# Fitting a nanobody to a Salmonella phage tail protein

How can a few loops cover a helical surface where charged and nonpolar side chains lie side by side? The nonpolar groups need close packing, while any charge taken out of water needs a polar partner. This is the problem that a site on a phage tail protein from Salmonella enterica poses for a nanobody (VHH).

Target sequence: MSSLKKALLSATPEAVPCHLLGIDAFIRRMSAMELIQYDEGISAAREKDDARATVMLSAGLILSAMVTDKGVPYAREDLPTEEEIAGKFDHGAIIDAVSKIQRCSYGTLEEAEKN

Starting nanobody: QVQLVESGGGLVQAGGSLRLSCAASGRTSIIGTMGWFRQAQGKEREFVATINFLGDSTYYTNSVKGRFTISRDDATNTVYLQMNSLKPEDTAIYYCAASPLNLPPGKMLEFEVQYWGQGTQVTVSS

Backbone model:
Amino acid sequence: MSSLKKALLSATPEAVPCHLLGIDAFIRRMSAMELIQYDEGISAAREKDDARATVMLSAGLILSAMVTDKGVPYAREDLPTEEEIAGKFDHGAIIDAVSKIQRCSYGTLEEAEKN
Amino acid sequence: QVQLVESGGGLVQAGGSLRLSCAASGRTSIIGTMGWFRQAQGKEREFVATINFLGDSTYYTNSVKGRFTISRDDATNTVYLQMNSLKPEDTAIYYCAASPLNLPPGKMLEFEVQYWGQGTQVTVSS
């Protein structure tokens, strides 16, 4: 593997501190493909009025965004399932968590301009 | 934290027009999407239109396509619903809705709404 290819693909994402789902945690920026896949899934679920599917997709996005304070992903067995998240937290908490992940991932122009 | 205030409702003859306004105040920087729902007497509240603040994409329920236009004014944090060619079946309480989510194009679901306005009555007489 070329050194450039390895350097590009092995970079650890920045761990961003974030209070979500009642805890202080760390999240990462989502990849372009991850955001596209989430948006496509949400659009399909919304067209069918499938609230359950939107909640499950949202729980999945939240779990995939969570990292250690070093930006290292958790092993799957160390995380709750999407069903466990959807069963424990109200939709407002889930919406709040997703919105924070979106703002982190899109790097809102408004926040950048205020800084 | 976010407050939504609707205006512009009233009584109008069939075929007429109304323009609804929804002014957002408070922590408006957290809003990602705004839209309109309506509730006719004895019916469930239904989606009408949405505008996503990232890219200003819009979406309409089929029964209002071509007649209603949603728009926003970034400077005043106000969203408008221009309603043309009104029909008696458009009679309802119209609610402004806001979500912190940046929603892809498509209808907004009620559980995604974090902030509701008080509602404004629109009555279309035949």
């Amino acid at each position: 593997m070329s050194s450039l290819k390895k350097a590009l693909l092995s970079a650890t994402p920045e761990a961003v501190p974030c209070h979500l789902l009642g805890i202080d945690a760390f999240i990462r920026r989502m990849s372009a493909m991850e955001l596209i896949q989430y948006d496509e899934g949400i659009s399909a679920a919304r067209e069918k009025d499938d609230a359950r599917a939107t909640v499950m997709l949202s729980a999945g996005l939240i779990l995939s965004a969570m990292v250690t304070d070093k930006g290292v992903p958790y092993a799957r067995e160390d995380l709750p399932t999407e069903e466990e998240i959807a069963g424990k937290f109200d939709h407002g908490a889930i919406i709040d968590a997703v919105s924070k992940i979106q703002r982190c991932s899109y790097g809102t122009l408004e926040e950048a301009e205020k800084n | 934290q976010v407050q939504l205030v609707e205006s512009g409702g009233g009584l109008v003859q069939a075929g007429g027009s109304l323009r609804l306004s929804c002014a957002a105040s408070g922590r408006t920087s957290i809003i990602g999407t705004m839209g309109w729902f309506r509730q006719a007497q004895g019916k469930e509240r239904e989606f009408v239109a949405t505008i996503n603040f990232l890219g200003d994409s819009t979406y309409y329920t089929n029964s209002v396509k071509g007649r209603f236009t949603i728009s926003r004014d970034d400077a005043t944090n106000t969203v408008y619903l221009q309603m043309n060619s009104l029909k008696p079946e458009d009679t309802a309480i119209y609610y402004c809705a806001a979500s912190p989510l940046n929603l892809p194009p498509g209808k907004m679901l009620e559980f995604e709404v974090q902030y509701w306005g008080q509602g404004t009555q629109v009555t279309v007489s035949s």

Structures and outcomes alike are computed, not measured: each verdict comes from assessing a modelled interface. Residues are numbered sequentially along each chain, without an antibody numbering scheme.

In the starting model, the binder's CDR3 loop lies across target Ile95 and Val98 and reaches the target's charged Asp39, Arg46 and Asp49. The CDR1 backbone hydrogen-bonds to target Arg103. Each trial makes one binder mutation in the parent sequence, meaning the best design so far, and is judged against it.

## Around target Arg46 and its acidic neighbours

Q: In trial 1, what happens on changing binder Glu112 to Ile?

A: The mutation is predicted to be damaging, and the parent sequence stands. Glu112, in CDR3, forms a salt bridge with target Arg46, whereas the mutant cannot be placed reliably on the target. Isoleucine has no charge to offer the arginine, so loss of that pairing is the likely cause.

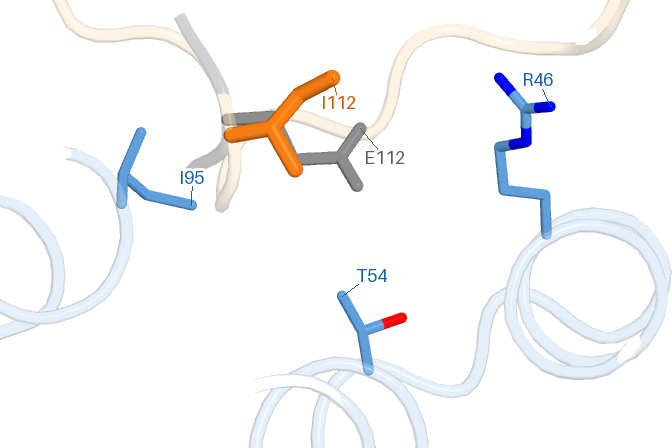
Glu112 to Ile, with the old side chain in gray, the new one in orange, and target Arg46, Thr54 and Ile95 in blue. Only one of the repeated predictions is pictured each time, with dashes for its possible hydrogen bonds; some don't hold up in repeat predictions, and the text doesn't count them.

Q: Trial 2 changes Pro104 to Gln in CDR3. How does the binder fare?

A: This is predicted to be advantageous, and Gln104 enters the parent sequence. Proline rests against target Asp39 and Ile42, with a backbone hydrogen bond to target Arg46. Glutamine instead both touches and hydrogen-bonds to Asp39.

Elsewhere, binder Tyr59 gains a hydrogen bond to target Glu47, and binder Glu112 settles against Arg46. Backbone bonds disappear from binder Gly106 and Lys107 to Arg46, and from binder Phe111 to target His91. The benefit may come from this wider adjustment once the proline ring is gone.

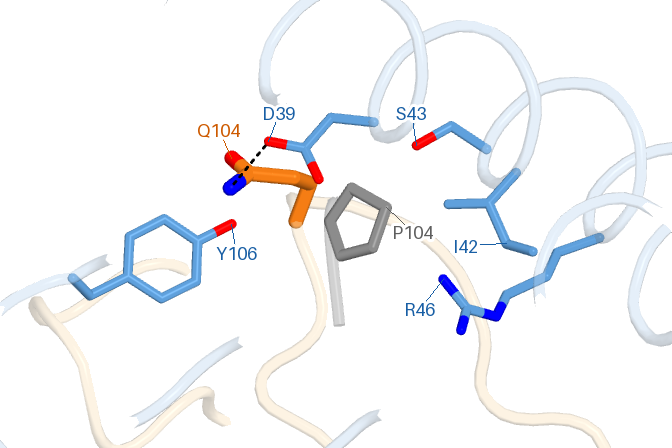
Pro104 to Gln, with target Asp39, Ile42, Ser43, Arg46 and Tyr106.

Q: What does Tyr59 to Lys, in CDR2, do in trial 3?

A: It is predicted to be tolerated, with no clear gain, so Tyr59 stays. The hydrogen bond to target Glu47 becomes a salt bridge, while binder Gln104 loses its hydrogen bond to target Asp39. Either a neutral donor or a positive one seems to suit Glu47.

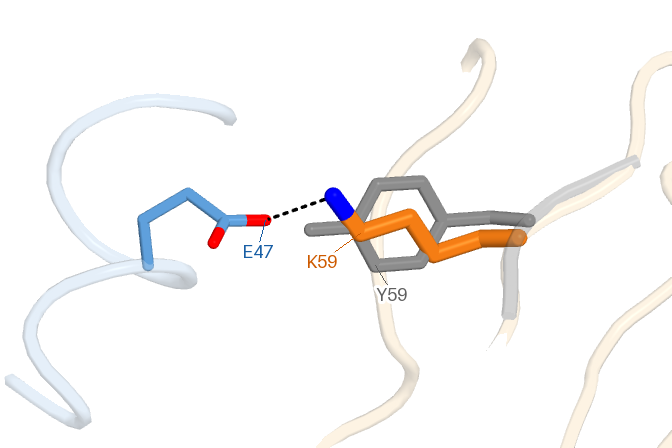
Tyr59 to Lys beside target Glu47.

## Contacts with target His91, Glu47 and Arg46

Q: Trial 4 takes CDR3's Phe111 to Val. What follows?

A: Valine is predicted to be harmful and is dropped. The phenylalanine ring lies against target Ala51, Val55 and His91, but valine reaches only His91. Both are nonpolar, so size or shape probably makes the difference.

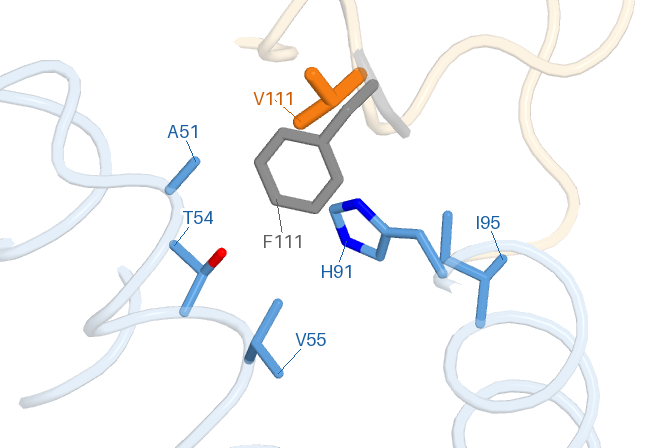
Phe111 to Val, with target Ala51, Thr54, Val55, His91 and Ile95.

Q: How does binder Tyr59 to Glu turn out in trial 5?

A: The change is predicted to be damaging, and tyrosine remains. Where tyrosine hydrogen-bonds to target Glu47, glutamate finds no lasting contact, plausibly because the two carboxylates repel. Binder Gln104 also loses its hydrogen bond to target Asp39, and binder Phe111 leaves target Val55.

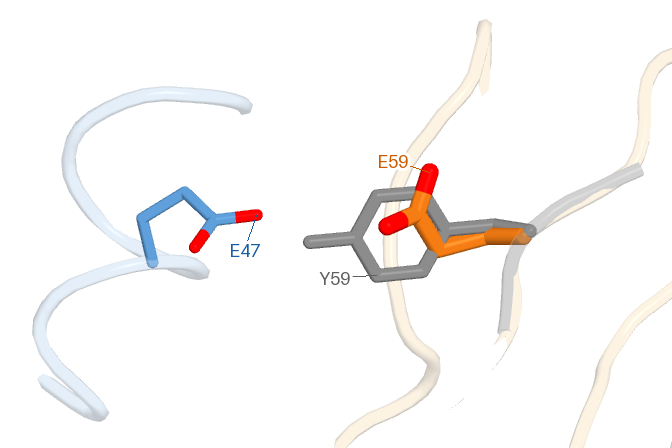
Tyr59 to Glu beside target Glu47.

Q: In trial 6, what comes of Leu109 to Gly in CDR3?

A: It is predicted to be severely harmful, so Leu109 is kept. Leucine leans on target Arg46, whose side chain offers a packing surface as well as a charge. With glycine, no dependable arrangement of the complex emerges. Removing the side chain may both uncover the arginine and loosen the loop.

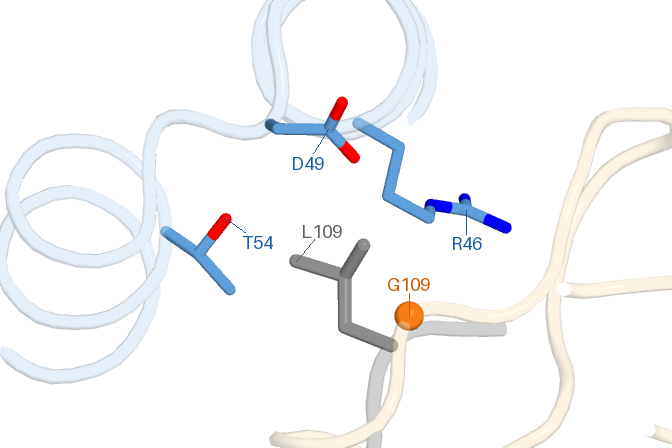
Leu109 to Gly, with target Arg46, Asp49 and Thr54.

## The loops facing target Arg103, Ile95 and Glu47

Q: Trial 7 changes Ile31 to Pro in CDR1. What is the effect?

A: Proline is predicted to be very damaging and is discarded. In the parent sequence, the Ile31 backbone hydrogen-bonds to target Arg103, while the mutant's placement is uncertain. Proline restricts backbone angles and lacks an amide hydrogen, either of which could disturb this part of the loop.

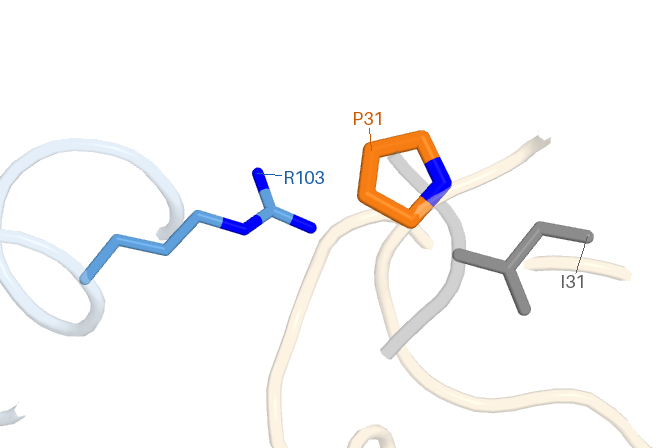
Ile31 to Pro near target Arg103.

Q: And Pro100 to Val, in CDR3, in trial 8?

A: This mutation is predicted to be strongly harmful, leaving the parent sequence unchanged. Pro100 sits against target Ile95, and the valine variant yields no trustworthy binding geometry. Since valine is also nonpolar, the proline ring probably matters for shaping the loop.

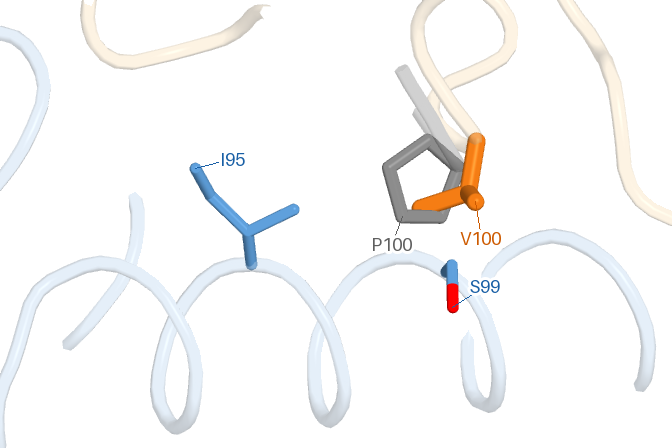
Pro100 to Val, with target Ile95 and Ser99.

Q: What does trial 9, binder Tyr59 to Asp, give?

A: Aspartate is predicted to be harmful and is not adopted. The hydrogen bond to target Glu47 goes, and no stable contact replaces it. With both acids unfavorable and lysine tolerated, charge repulsion is a reasonable inference.

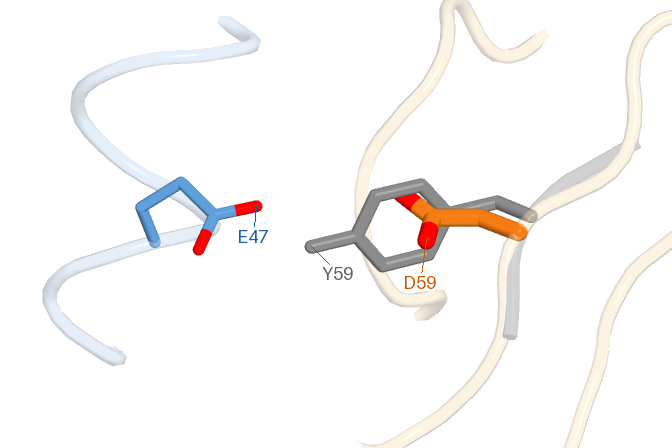
Tyr59 to Asp beside target Glu47.

Q: Trial 10 changes Ser29 to Asp in CDR1. How does it compare?

A: The mutation is predicted to be helpful, and Asp29 joins Gln104 in the parent sequence. Serine and aspartate both make a backbone hydrogen bond to target Arg103. Farther off, binder Leu101 meets target Ser99 and binder Pro105 meets target Ser43, while Gln104 loses both its packing and its hydrogen bond with target Asp39.

The contacts at position 29 do not explain the gain. Longer-range attraction to Arg103 is possible, but no salt bridge appears.

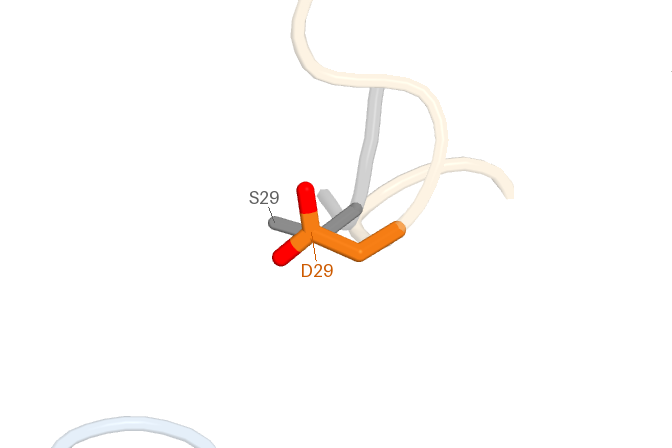
Ser29 to Asp, with no target residue near enough to be drawn.

## CDR3 across the target helices

Q: With Asp29 in place, what does binder Phe111 to Val do in trial 11?

A: Again it is predicted to be damaging, and Phe111 stays. This time valine keeps phenylalanine's contacts with target Ala51 and His91 and adds a backbone hydrogen bond to His91. Binder Gln104 regains its contacts with target Asp39, and binder Gln114 bonds to the backbone of target Gly92, but the packing gained in trial 10 disappears.

These exchanges do not clearly account for the result. Still, the same outcome in two backgrounds suggests that the larger ring fits better.

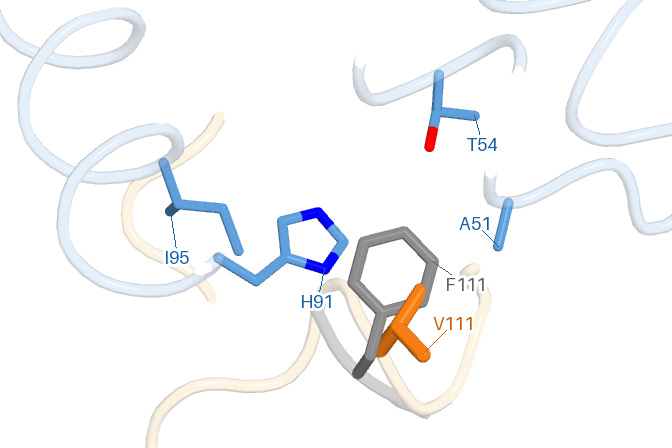
Phe111 to Val, with target Ala51, Thr54, His91 and Ile95.

Q: Trial 12 changes binder Leu103 to Ile. What results?

A: Isoleucine is predicted to be advantageous and is carried forward. Both isomers lie against target Arg46. Binder Gln104 returns to rest on target Asp39, while binder Leu101 and Pro105 release target Ser99 and Ser43, respectively. Branching closer to the backbone may seat the loop better, although the contacts alone do not establish why.

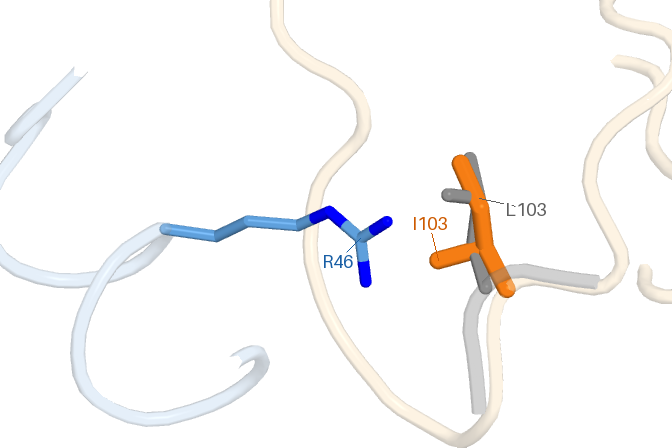
Leu103 to Ile beside target Arg46.

Q: In trial 13, how does binder Gln104 to Tyr fare?

A: It is predicted to be harmless but no improvement, so Gln104 is retained. Glutamine rests on target Asp39, whereas tyrosine only grazes target Asp39 and Arg46. Binder Leu101 also regains target Ser99. Close contact with Asp39 thus seems dispensable, which fits the idea that trial 2 benefits from removing proline.

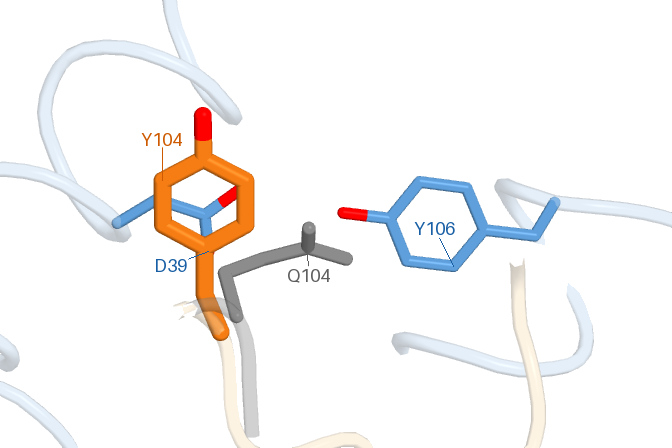
Gln104 to Tyr, with target Asp39 and Tyr106.

Q: What happens with binder Lys107 to Glu in trial 14?

A: The charge reversal is predicted to be highly damaging and is rejected. Lysine lies along target Arg46 and forms a salt bridge with target Asp49, while glutamate makes only a backbone hydrogen bond to Arg46. Binder Tyr59, Ile103 and Leu109 also lose their contacts with target Glu47, Arg46 and Asp49, respectively. Repulsion from Asp49 probably unsettles the whole patch.

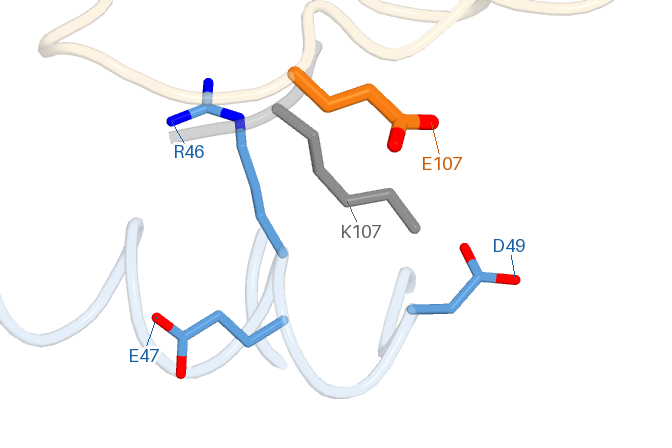
Lys107 to Glu, with target Arg46, Glu47 and Asp49.

Q: Trial 15 takes binder Leu109 to Trp. What is the outcome?

A: Tryptophan is predicted to be very harmful, and leucine stays. Leucine touches target Arg46 and Asp49. Tryptophan keeps both, extends to target Asp50, Ala51 and Thr54, and hydrogen-bonds to Asp49.

Its neighbours shift, however. Binder Lys107 trades packing against Arg46 for a backbone bond to it, and binder Glu112 moves its packing from Arg46 to target Ile95. Binder Tyr59 loses target Glu47, while binder Leu101 gains target Ser99. The bulky ring may win its contacts at the expense of the fit around Arg46.

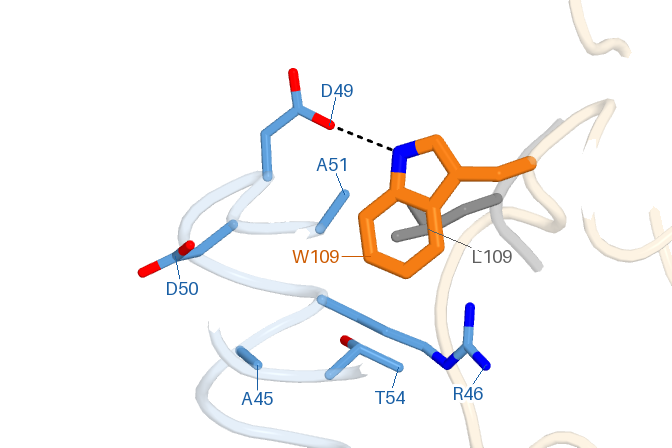
Leu109 to Trp, with target Ala45, Arg46, Asp49, Asp50, Ala51 and Thr54.

Q: What does binder Leu101 to Thr do in trial 16?

A: This is predicted to be severely damaging, so Leu101 remains. Both side chains contact target Ile95 and Val98, and binder Phe111 even gains packing with target Val55 and a backbone bond to target His91. The contacts leave the loss unexplained, though a smaller side chain bearing a hydroxyl may cover this nonpolar patch poorly.

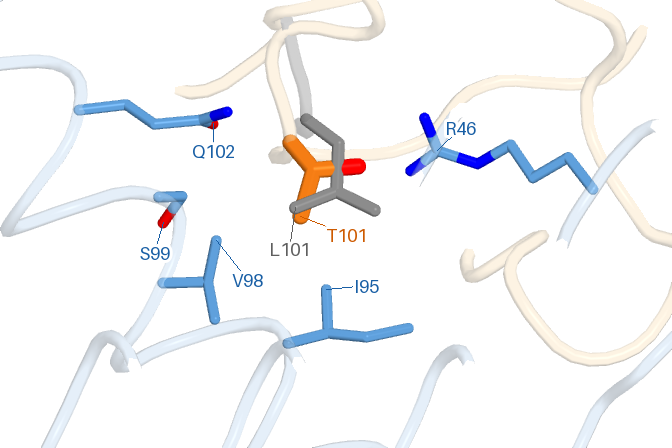
Leu101 to Thr, with target Arg46, Ile95, Val98, Ser99 and Gln102.

## The whole interface

The best design combines Ser29 to Asp, Leu103 to Ile and Pro104 to Gln. Together they are predicted to be strongly advantageous over the start, and the interface is modelled with confidence.

Final nanobody: QVQLVESGGGLVQAGGSLRLSCAASGRTDIIGTMGWFRQAQGKEREFVATINFLGDSTYYTNSVKGRFTISRDDATNTVYLQMNSLKPEDTAIYYCAASPLNIQPGKMLEFEVQYWGQGTQVTVSS

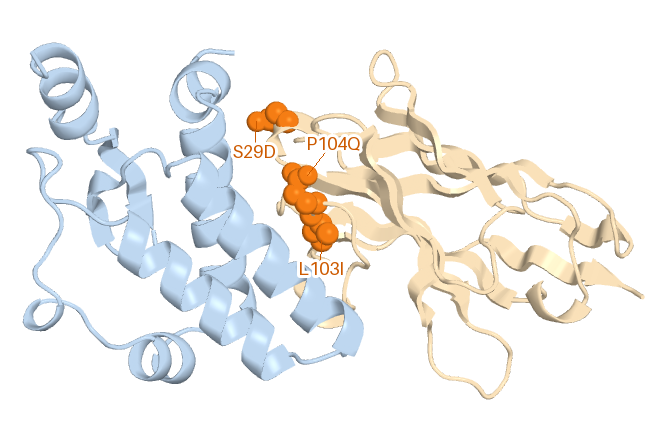
The final complex, with the target in pale blue, the binder in pale orange, and side chains that differ from the start as orange spheres.

The predictions favor a CDR3 that surrounds target Arg46 and Asp49 with matched charges and medium-sized nonpolar groups. On the binder, that means glutamate at 112, lysine at 107, isoleucine at 103 and leucine at 109. They also favor binder Pro100 on target Ile95, binder Leu101 across target Ile95 and Val98, and the ring of binder Phe111 against target Ala51 and His91.

Other binder positions allow more choice. Glutamine or tyrosine serves at 104, and tyrosine or lysine at 59. In CDR1, whose backbone meets target Arg103, aspartate is preferred to serine at 29.

The predictions argue against acids at binder positions 59 and 107, proline at 31 and 104, valine at 100 and 111, threonine at 101, and isoleucine at 112. At 109 they disfavor both glycine and tryptophan, so a side chain that fits appears to matter more than one that touches more of the target.